User: A tryptophan and a phenylalanine share a strand at this site on the target, a DUF1573 domain-containing protein. How does the 63-residue minibinder meet them?

Target sequence: MWKTTSKNQVITENQNLQPDGYSQLLLKNIGDCDCTVNDNIPLPAGDTFSWENDAGIVIDETTFVRFVGDGLVKKVLVVKTYFRKE

Starting binder: MRKLSLDEIEAFVEKHGDRTTKAMFKAFKEGKPYDGARYRRQLYSNLRRLFRENGLPPELLNQ

The predicted pose of the binder on its target:
Amino acid sequence: MWKTTSKNQVITENQNLQPDGYSQLLLKNIGDCDCTVNDNIPLPAGDTFSWENDAGIVIDETTFVRFVGDGLVKKVLVVKTYFRKE
Amino acid sequence: MRKLSLDEIEAFVEKHGDRTTKAMFKAFKEGKPYDGARYRRQLYSNLRRLFRENGLPPELLNQ
């Protein structure tokens, strides 16, 4: 049986999200400054990006979040989901 | 369960997609991403979430 733990944070500046064992990643732009994910995926204000692997399959690469727009409120909600087998 | 064609997925994206999903789908169709297989996985992960939000079974997107 898989158990989950989530860790949430709000980032306010450009970040390289290092892979540390999470299998799912959700990024929601809760500010007003447009962002990019991995250079070529737009994340405009209000939008959500998600990458949801099956339990036990970790995301093994860095995710690059960059604030690129003119908006002053730079906030991206980051939700990481970790799976652990009991 | 019947899987959706690419055209049916495109129609969904045009009607219900956010700006992120529309941009990803367009780039995928145009073959622009360097790692197209990875980009497809990311796109389909986003599509599964969007299907759930619109009351559609994400299994329609299974390969």

Reply: The structures and binding changes here are all computed, not measured. The binder's third helix lies along the target strand carrying Trp51 and Phe49. Its second helix and the preceding loop meet the target around Pro42 and Asp47. Each mutant is compared with the parent sequence, meaning the best design so far.

User: What does Asp18Phe/Gln42Tyr/Asn46Trp do to the binder?

Reply: Computed binding goes down. In the parent sequence, Asp18 sits against the like-charged target Asp47, while Gln42 and Asn46 touch target Phe49, and Asn46 hydrogen-bonds to the target Ser50 backbone. The mutant cannot be placed reliably. Its aromatic rings may crowd the strand, outweighing any relief of charge repulsion.

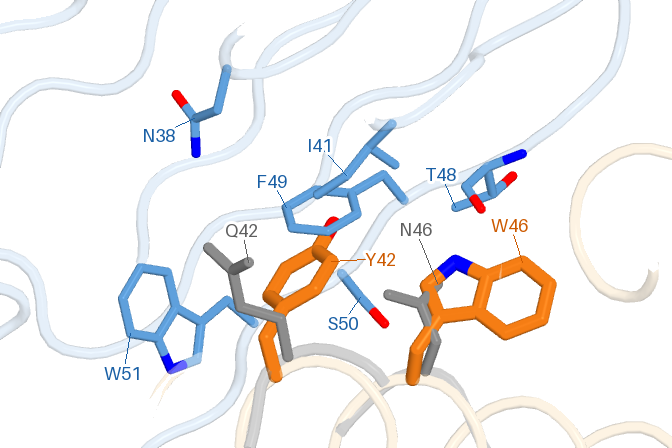
Gln42Tyr/Asn46Trp is overlaid on the parent's pose near target Phe49 and Trp51, with old side chains gray, new ones orange and target residues blue. Throughout, dashed lines are the polar contacts of just the one model drawn; the text counts only contacts that most of the models share.

User: And Arg19Asn?

Reply: This mutant is expected to be a much weaker binder. Arg19, in the second helix, rests on target Pro44 and hydrogen-bonds to the target Ala45 backbone. The new contacts are uncertain, but asparagine is probably too short to do both.

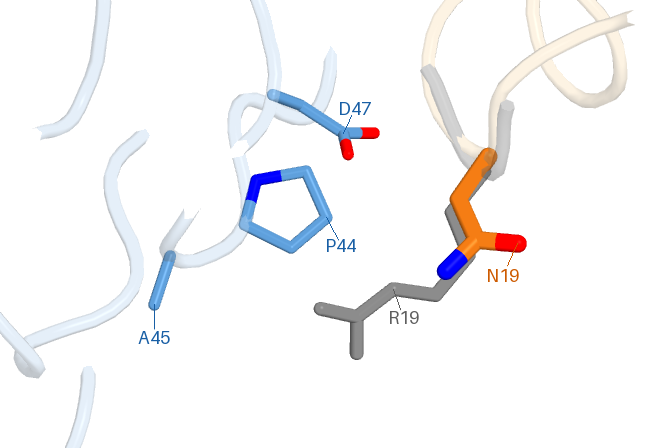
Arg19Asn is shown with target Pro44, Ala45 and Asp47.

User: How about Thr20Val/Met24Phe/Arg38Gln?

Reply: The predicted effect is strongly negative, and no dependable complex emerges. Binder Thr20 hydrogen-bonds to target Asp47 and the Pro42 backbone, Met24 covers target Ile41 and Phe49, and Arg38 forms a salt bridge with target Glu61. Valine lacks the hydroxyl, phenylalanine is more rigid and glutamine is uncharged, so any of them could contribute.

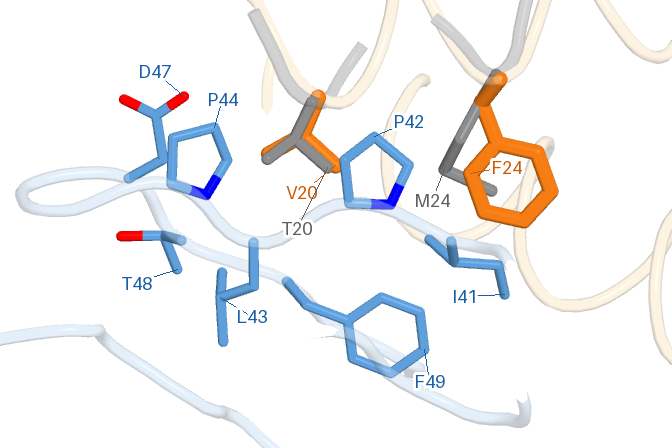
Thr20Val/Met24Phe appears beside target Ile41, Pro42, Asp47 and Phe49.

User: What happens with Arg19Glu/Arg38Tyr?

Reply: It is predicted to bind more weakly. Its placement is unclear, but glutamate would bring a negative charge near target Asp47, and tyrosine cannot keep the salt bridge to target Glu61.

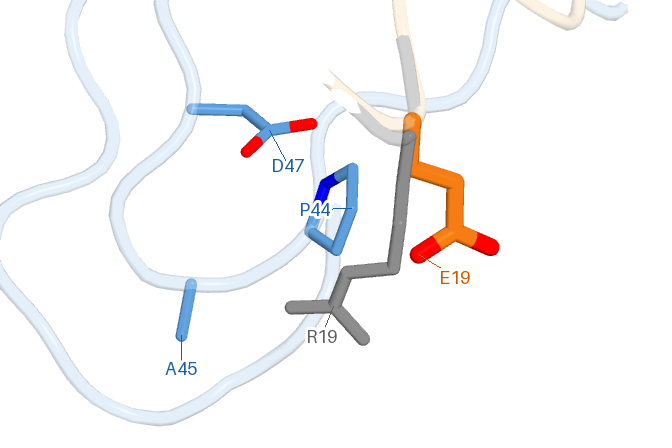
Arg19Glu is drawn near target Pro44, Ala45 and Asp47.

User: What about Asn54Tyr?

Reply: The substitution is predicted to be neutral, so the parent sequence stays. Neither residue at this third-helix position keeps in contact with the target. Binder Tyr39 gains a hydrogen bond to the target Asn40 backbone, with no evident benefit.

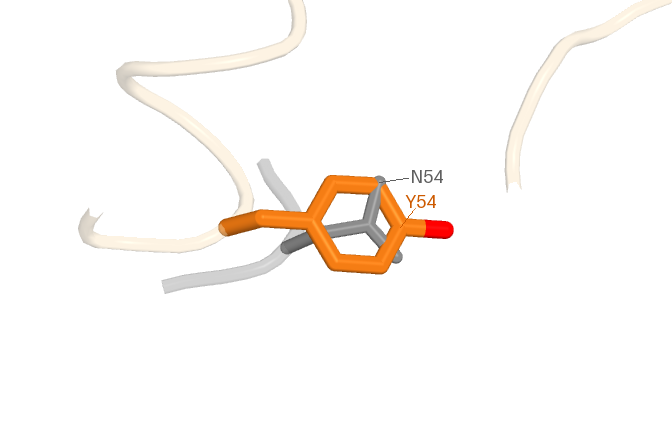
Asn54Tyr is shown with no target residue close enough to draw.

User: How does Asp18Gln/Gln42Ser/Ser45Gly fare?

Reply: It is predicted to be deleterious. Binder Gln42 and Ser45 both lie against target Trp51, and Ser45 hydrogen-bonds to the backbone of target Ser50 and Glu52. The mutant's contacts are unresolved, but smaller residues would cover less of the strand, and glycine may loosen the helix.

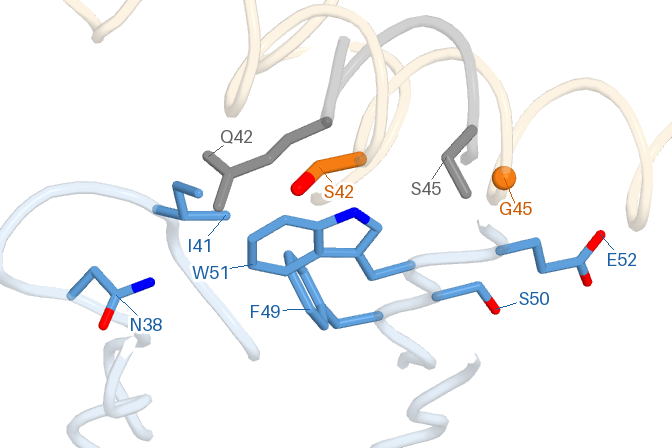
Gln42Ser/Ser45Gly appears with target Phe49, Ser50, Trp51 and Glu52.

User: And Thr20Ala/Arg38Ser/Gln42Trp?

Reply: Computed binding goes down sharply, leaving no trustworthy arrangement to inspect. Alanine removes the hydroxyl beside target Asp47, serine removes the charge facing target Glu61, and tryptophan may not fit where glutamine meets target Phe49 and Trp51. Their effects cannot be separated.

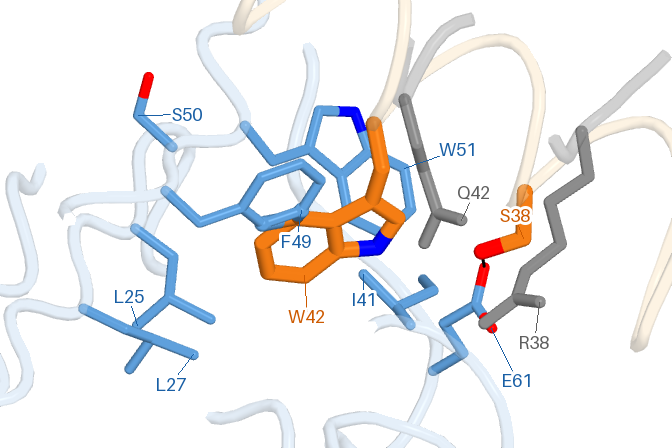
Arg38Ser/Gln42Trp is drawn with target Phe49, Trp51 and Glu61.

User: What does Arg19Trp do?

Reply: The mutant is expected to be a weaker binder, with uncertain geometry. Tryptophan might still cover target Pro44, but like asparagine and glutamate it lacks arginine's positive charge and flexible reach, which plausibly suit the region around target Ala45 and Asp47.

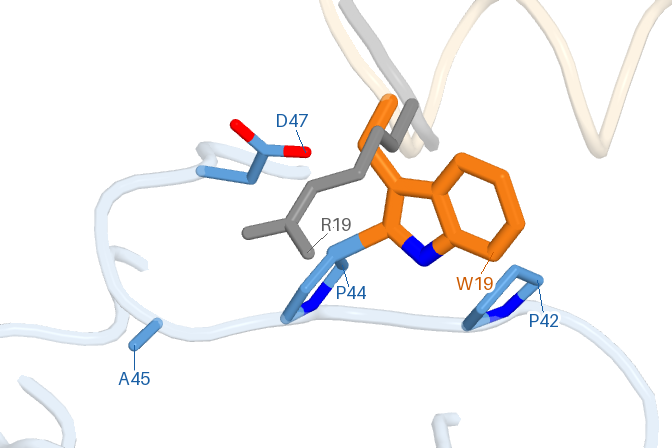
Arg19Trp is shown beside target Pro42, Pro44, Ala45 and Asp47.

User: How about Gly36Ile/Tyr39Trp?

Reply: It is predicted to bind more tightly and becomes the parent sequence. In the third helix, Tyr39 touches target Ile41, whereas the broader Trp39 also reaches target Asp39. Binder Arg38 gains a salt bridge to that aspartate too. Position 36 makes no lasting contact either way, though replacing glycine may steady the helix. Either substitution could be responsible.

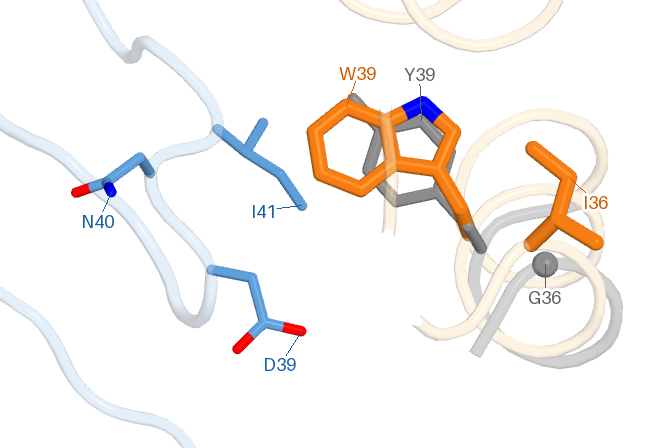
Gly36Ile/Tyr39Trp appears near target Asp39, Asn40 and Ile41.

User: What comes of Thr21Ile/Ala23Ser/Asn54Tyr?

Reply: The predicted effect is positive, and all three substitutions carry forward. Ser23 rests on target Pro42 as alanine does, while binder positions 21 and 54 have no stable target contact. Elsewhere, new hydrogen bonds join binder Asp18 to the target Thr48 backbone and binder Asn46 to target Ser50. The substituted residues' own contacts do not explain the gain, which may be indirect.

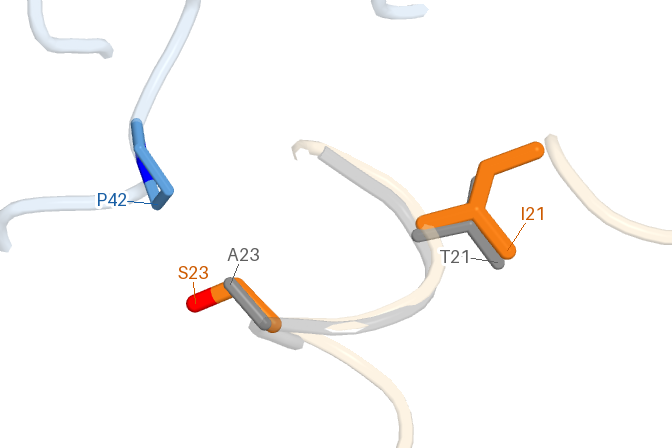
Thr21Ile/Ala23Ser is drawn with target Pro42.

User: And Asp18Asn/Arg49Lys/Arg52Glu?

Reply: This is predicted to be highly deleterious, with no reliable placement. Binder Arg49 hydrogen-bonds to target Ser50 and the Thr48 backbone, a span lysine may not match. Binder Arg52 pairs with target Glu52, so glutamate there would turn attraction into repulsion. Asparagine's share, next to target Asp47, is unknown.

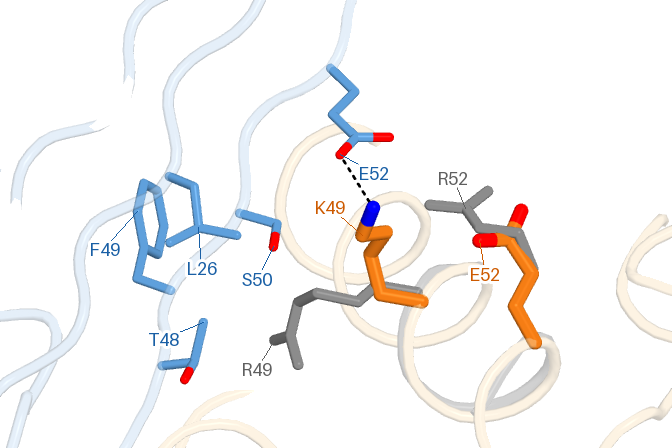
Arg49Lys/Arg52Glu is shown with target Thr48, Ser50 and Glu52.

User: What about Arg38Lys?

Reply: Computed binding goes up, and Lys38 joins the parent sequence. Lysine keeps the salt bridge to target Glu61 and also lies against target Trp51. Binder Trp39 gains contact with target Asn40, and Ser45 with target Glu52. Lysine's slimmer chain probably fits beside the ring while still delivering its charge.

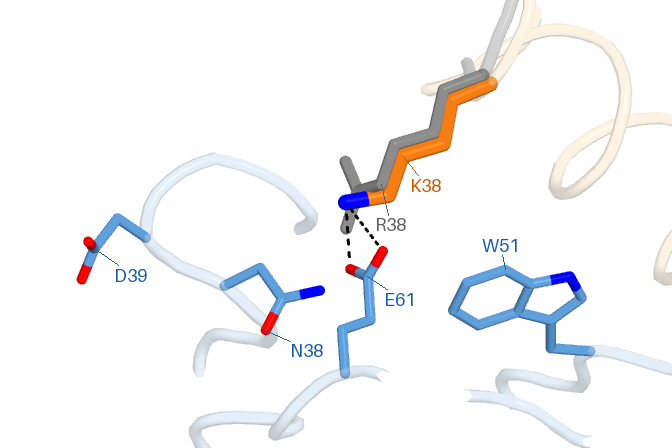
Arg38Lys appears beside target Trp51 and Glu61.

User: How does Arg49Asp fare?

Reply: It is predicted to bind far more weakly. The new contacts cannot be assigned, but aspartate is short and its side chain cannot donate arginine's hydrogen bonds to target Thr48 and Ser50. It also adds negative charge facing an already acidic site.

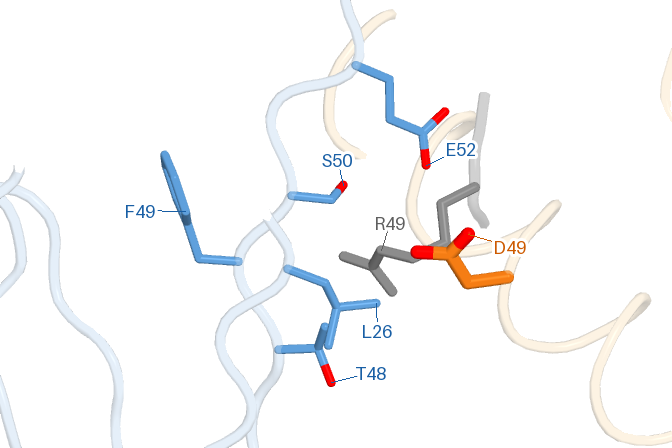
Arg49Asp is drawn near target Thr48, Ser50 and Glu52.

User: What happens with Gln42Thr/Ser45Ala/Arg52Met?

Reply: The predicted effect is large and negative, and the complex is poorly defined. Threonine may fall short of target Phe49 and Trp51, alanine lacks serine's hydroxyl for the target Glu52 backbone, and methionine cannot form a salt bridge with that glutamate.

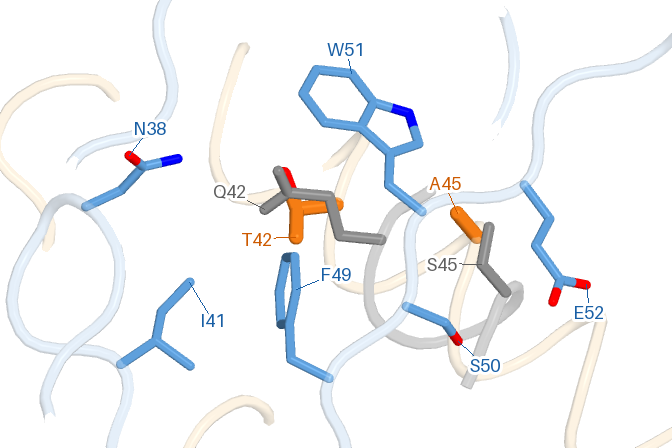
Gln42Thr/Ser45Ala is shown with target Phe49, Trp51 and Glu52.

User: And Ser45Gln alone?

Reply: It is expected to be a much weaker binder. Like serine, glutamine touches target Trp51 and Glu52 and bonds to the latter's backbone. Elsewhere, binder Asp18 and Asn46 lose their added hydrogen bonds and Trp39 leaves target Asn40, although Arg19 gains a bond to the target Ala45 backbone and binder Tyr34 meets target Asp39. The longer side chain may shift the binder's seating.

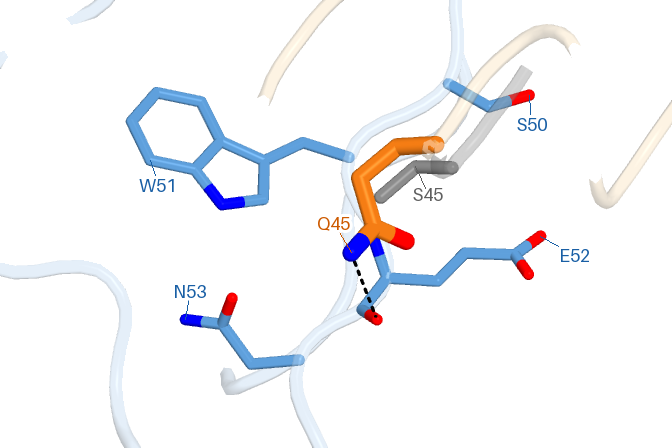
Ser45Gln appears with target Ser50, Trp51, Glu52 and Asn53.

User: What does Ser45Leu/Arg49Lys do?

Reply: Computed binding goes down steeply, with no clear docking arrangement. Leucine puts bulk where serine bonds to the target Glu52 backbone, and lysine lacks the broad, flat head with which arginine likely spans target Thr48 and Ser50. Both may contribute.

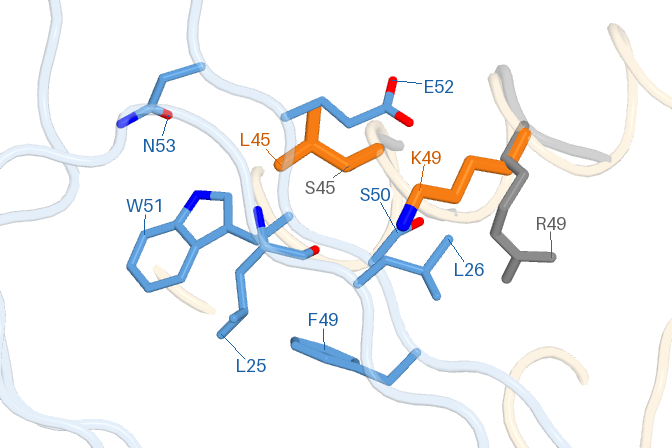
Ser45Leu/Arg49Lys is overlaid on the parent's pose near target Ser50, Trp51 and Glu52.

User: How about Asp18Asn/Ser23Phe/Trp39Thr?

Reply: It is predicted to be strongly deleterious. Asn18 keeps aspartate's contacts with target Asp47 and Thr48, and Phe23 extends from target Pro42 onto Asn40 and Ile41. Thr39, however, loses tryptophan's hold on those last two residues. That loss is a plausible cause, though not isolated, and extra contacts from binder Thr20 and Lys38 do not compensate.

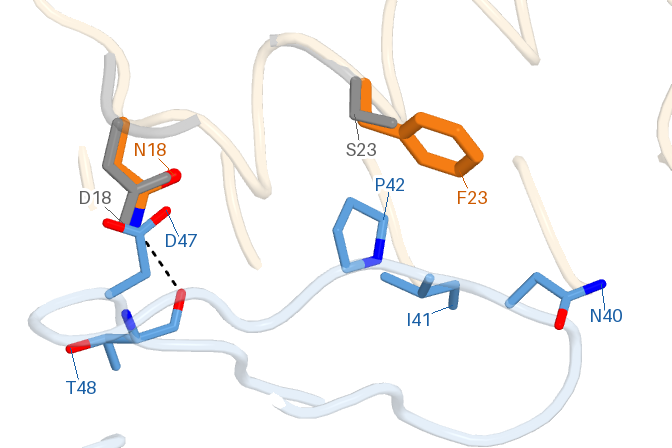
Asp18Asn/Ser23Phe is drawn with target Asn40, Ile41, Pro42, Asp47 and Thr48.

User: And Lys38Arg/Trp39Tyr?

Reply: This mutant is predicted to bind more weakly, so the parent sequence stays. Arg38 retains lysine's contacts with target Trp51 and Glu61, so touching that ring cannot alone explain lysine's earlier advantage. Tyr39 keeps target Ile41 but not Asn40, and Ser45 no longer rests against target Glu52. The smaller ring may matter, but the substitutions act together here.

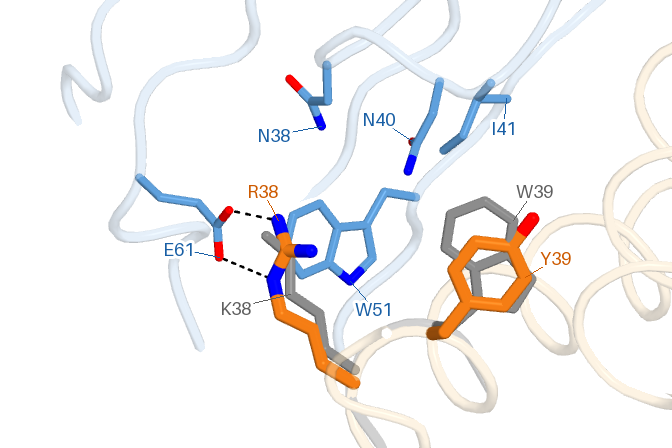
Lys38Arg/Trp39Tyr is shown near target Asn40, Ile41, Trp51 and Glu61.

User: Which design is best overall?

Reply: The one carrying Thr21Ile/Ala23Ser/Gly36Ile/Arg38Lys/Tyr39Trp/Asn54Tyr. It is expected to be a far stronger binder than the start, and its interface is confidently modelled.

Final binder: MRKLSLDEIEAFVEKHGDRTIKSMFKAFKEGKPYDIAKWRRQLYSNLRRLFREYGLPPELLNQ

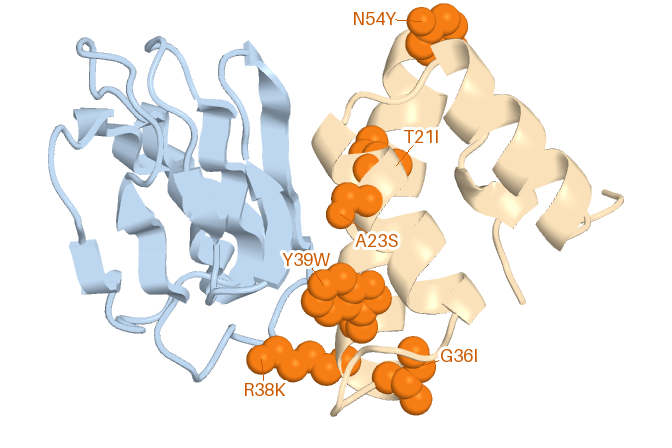
The whole final complex shows the target in pale blue and the binder in pale orange, with side chains that differ from the start as orange spheres.

User: What does this target want from a binder?

Reply: The predictions favor a helix that hydrogen-bonds along the target strand from Thr48 to Glu52 while covering its aromatic rings. On the binder, that means a small serine at 45 and arginine at 49, both supported by single substitutions, alongside Gln42, Asn46 and Arg52, which change only in combinations. Lysine is preferred at 38, facing target Glu61, and a broad aromatic at 39 appears to suit target Asn40 and Ile41.

In the second helix, the predictions favor Arg19 beside target Pro44 and Asp47 and, less certainly, Thr20 for its hydroxyl and Met24 over target Ile41 and Phe49. They argue against acidic residues at binder positions 19, 49 and probably 52, against bulk at 45, and against trading the strand-facing polar side chains for large hydrophobic ones.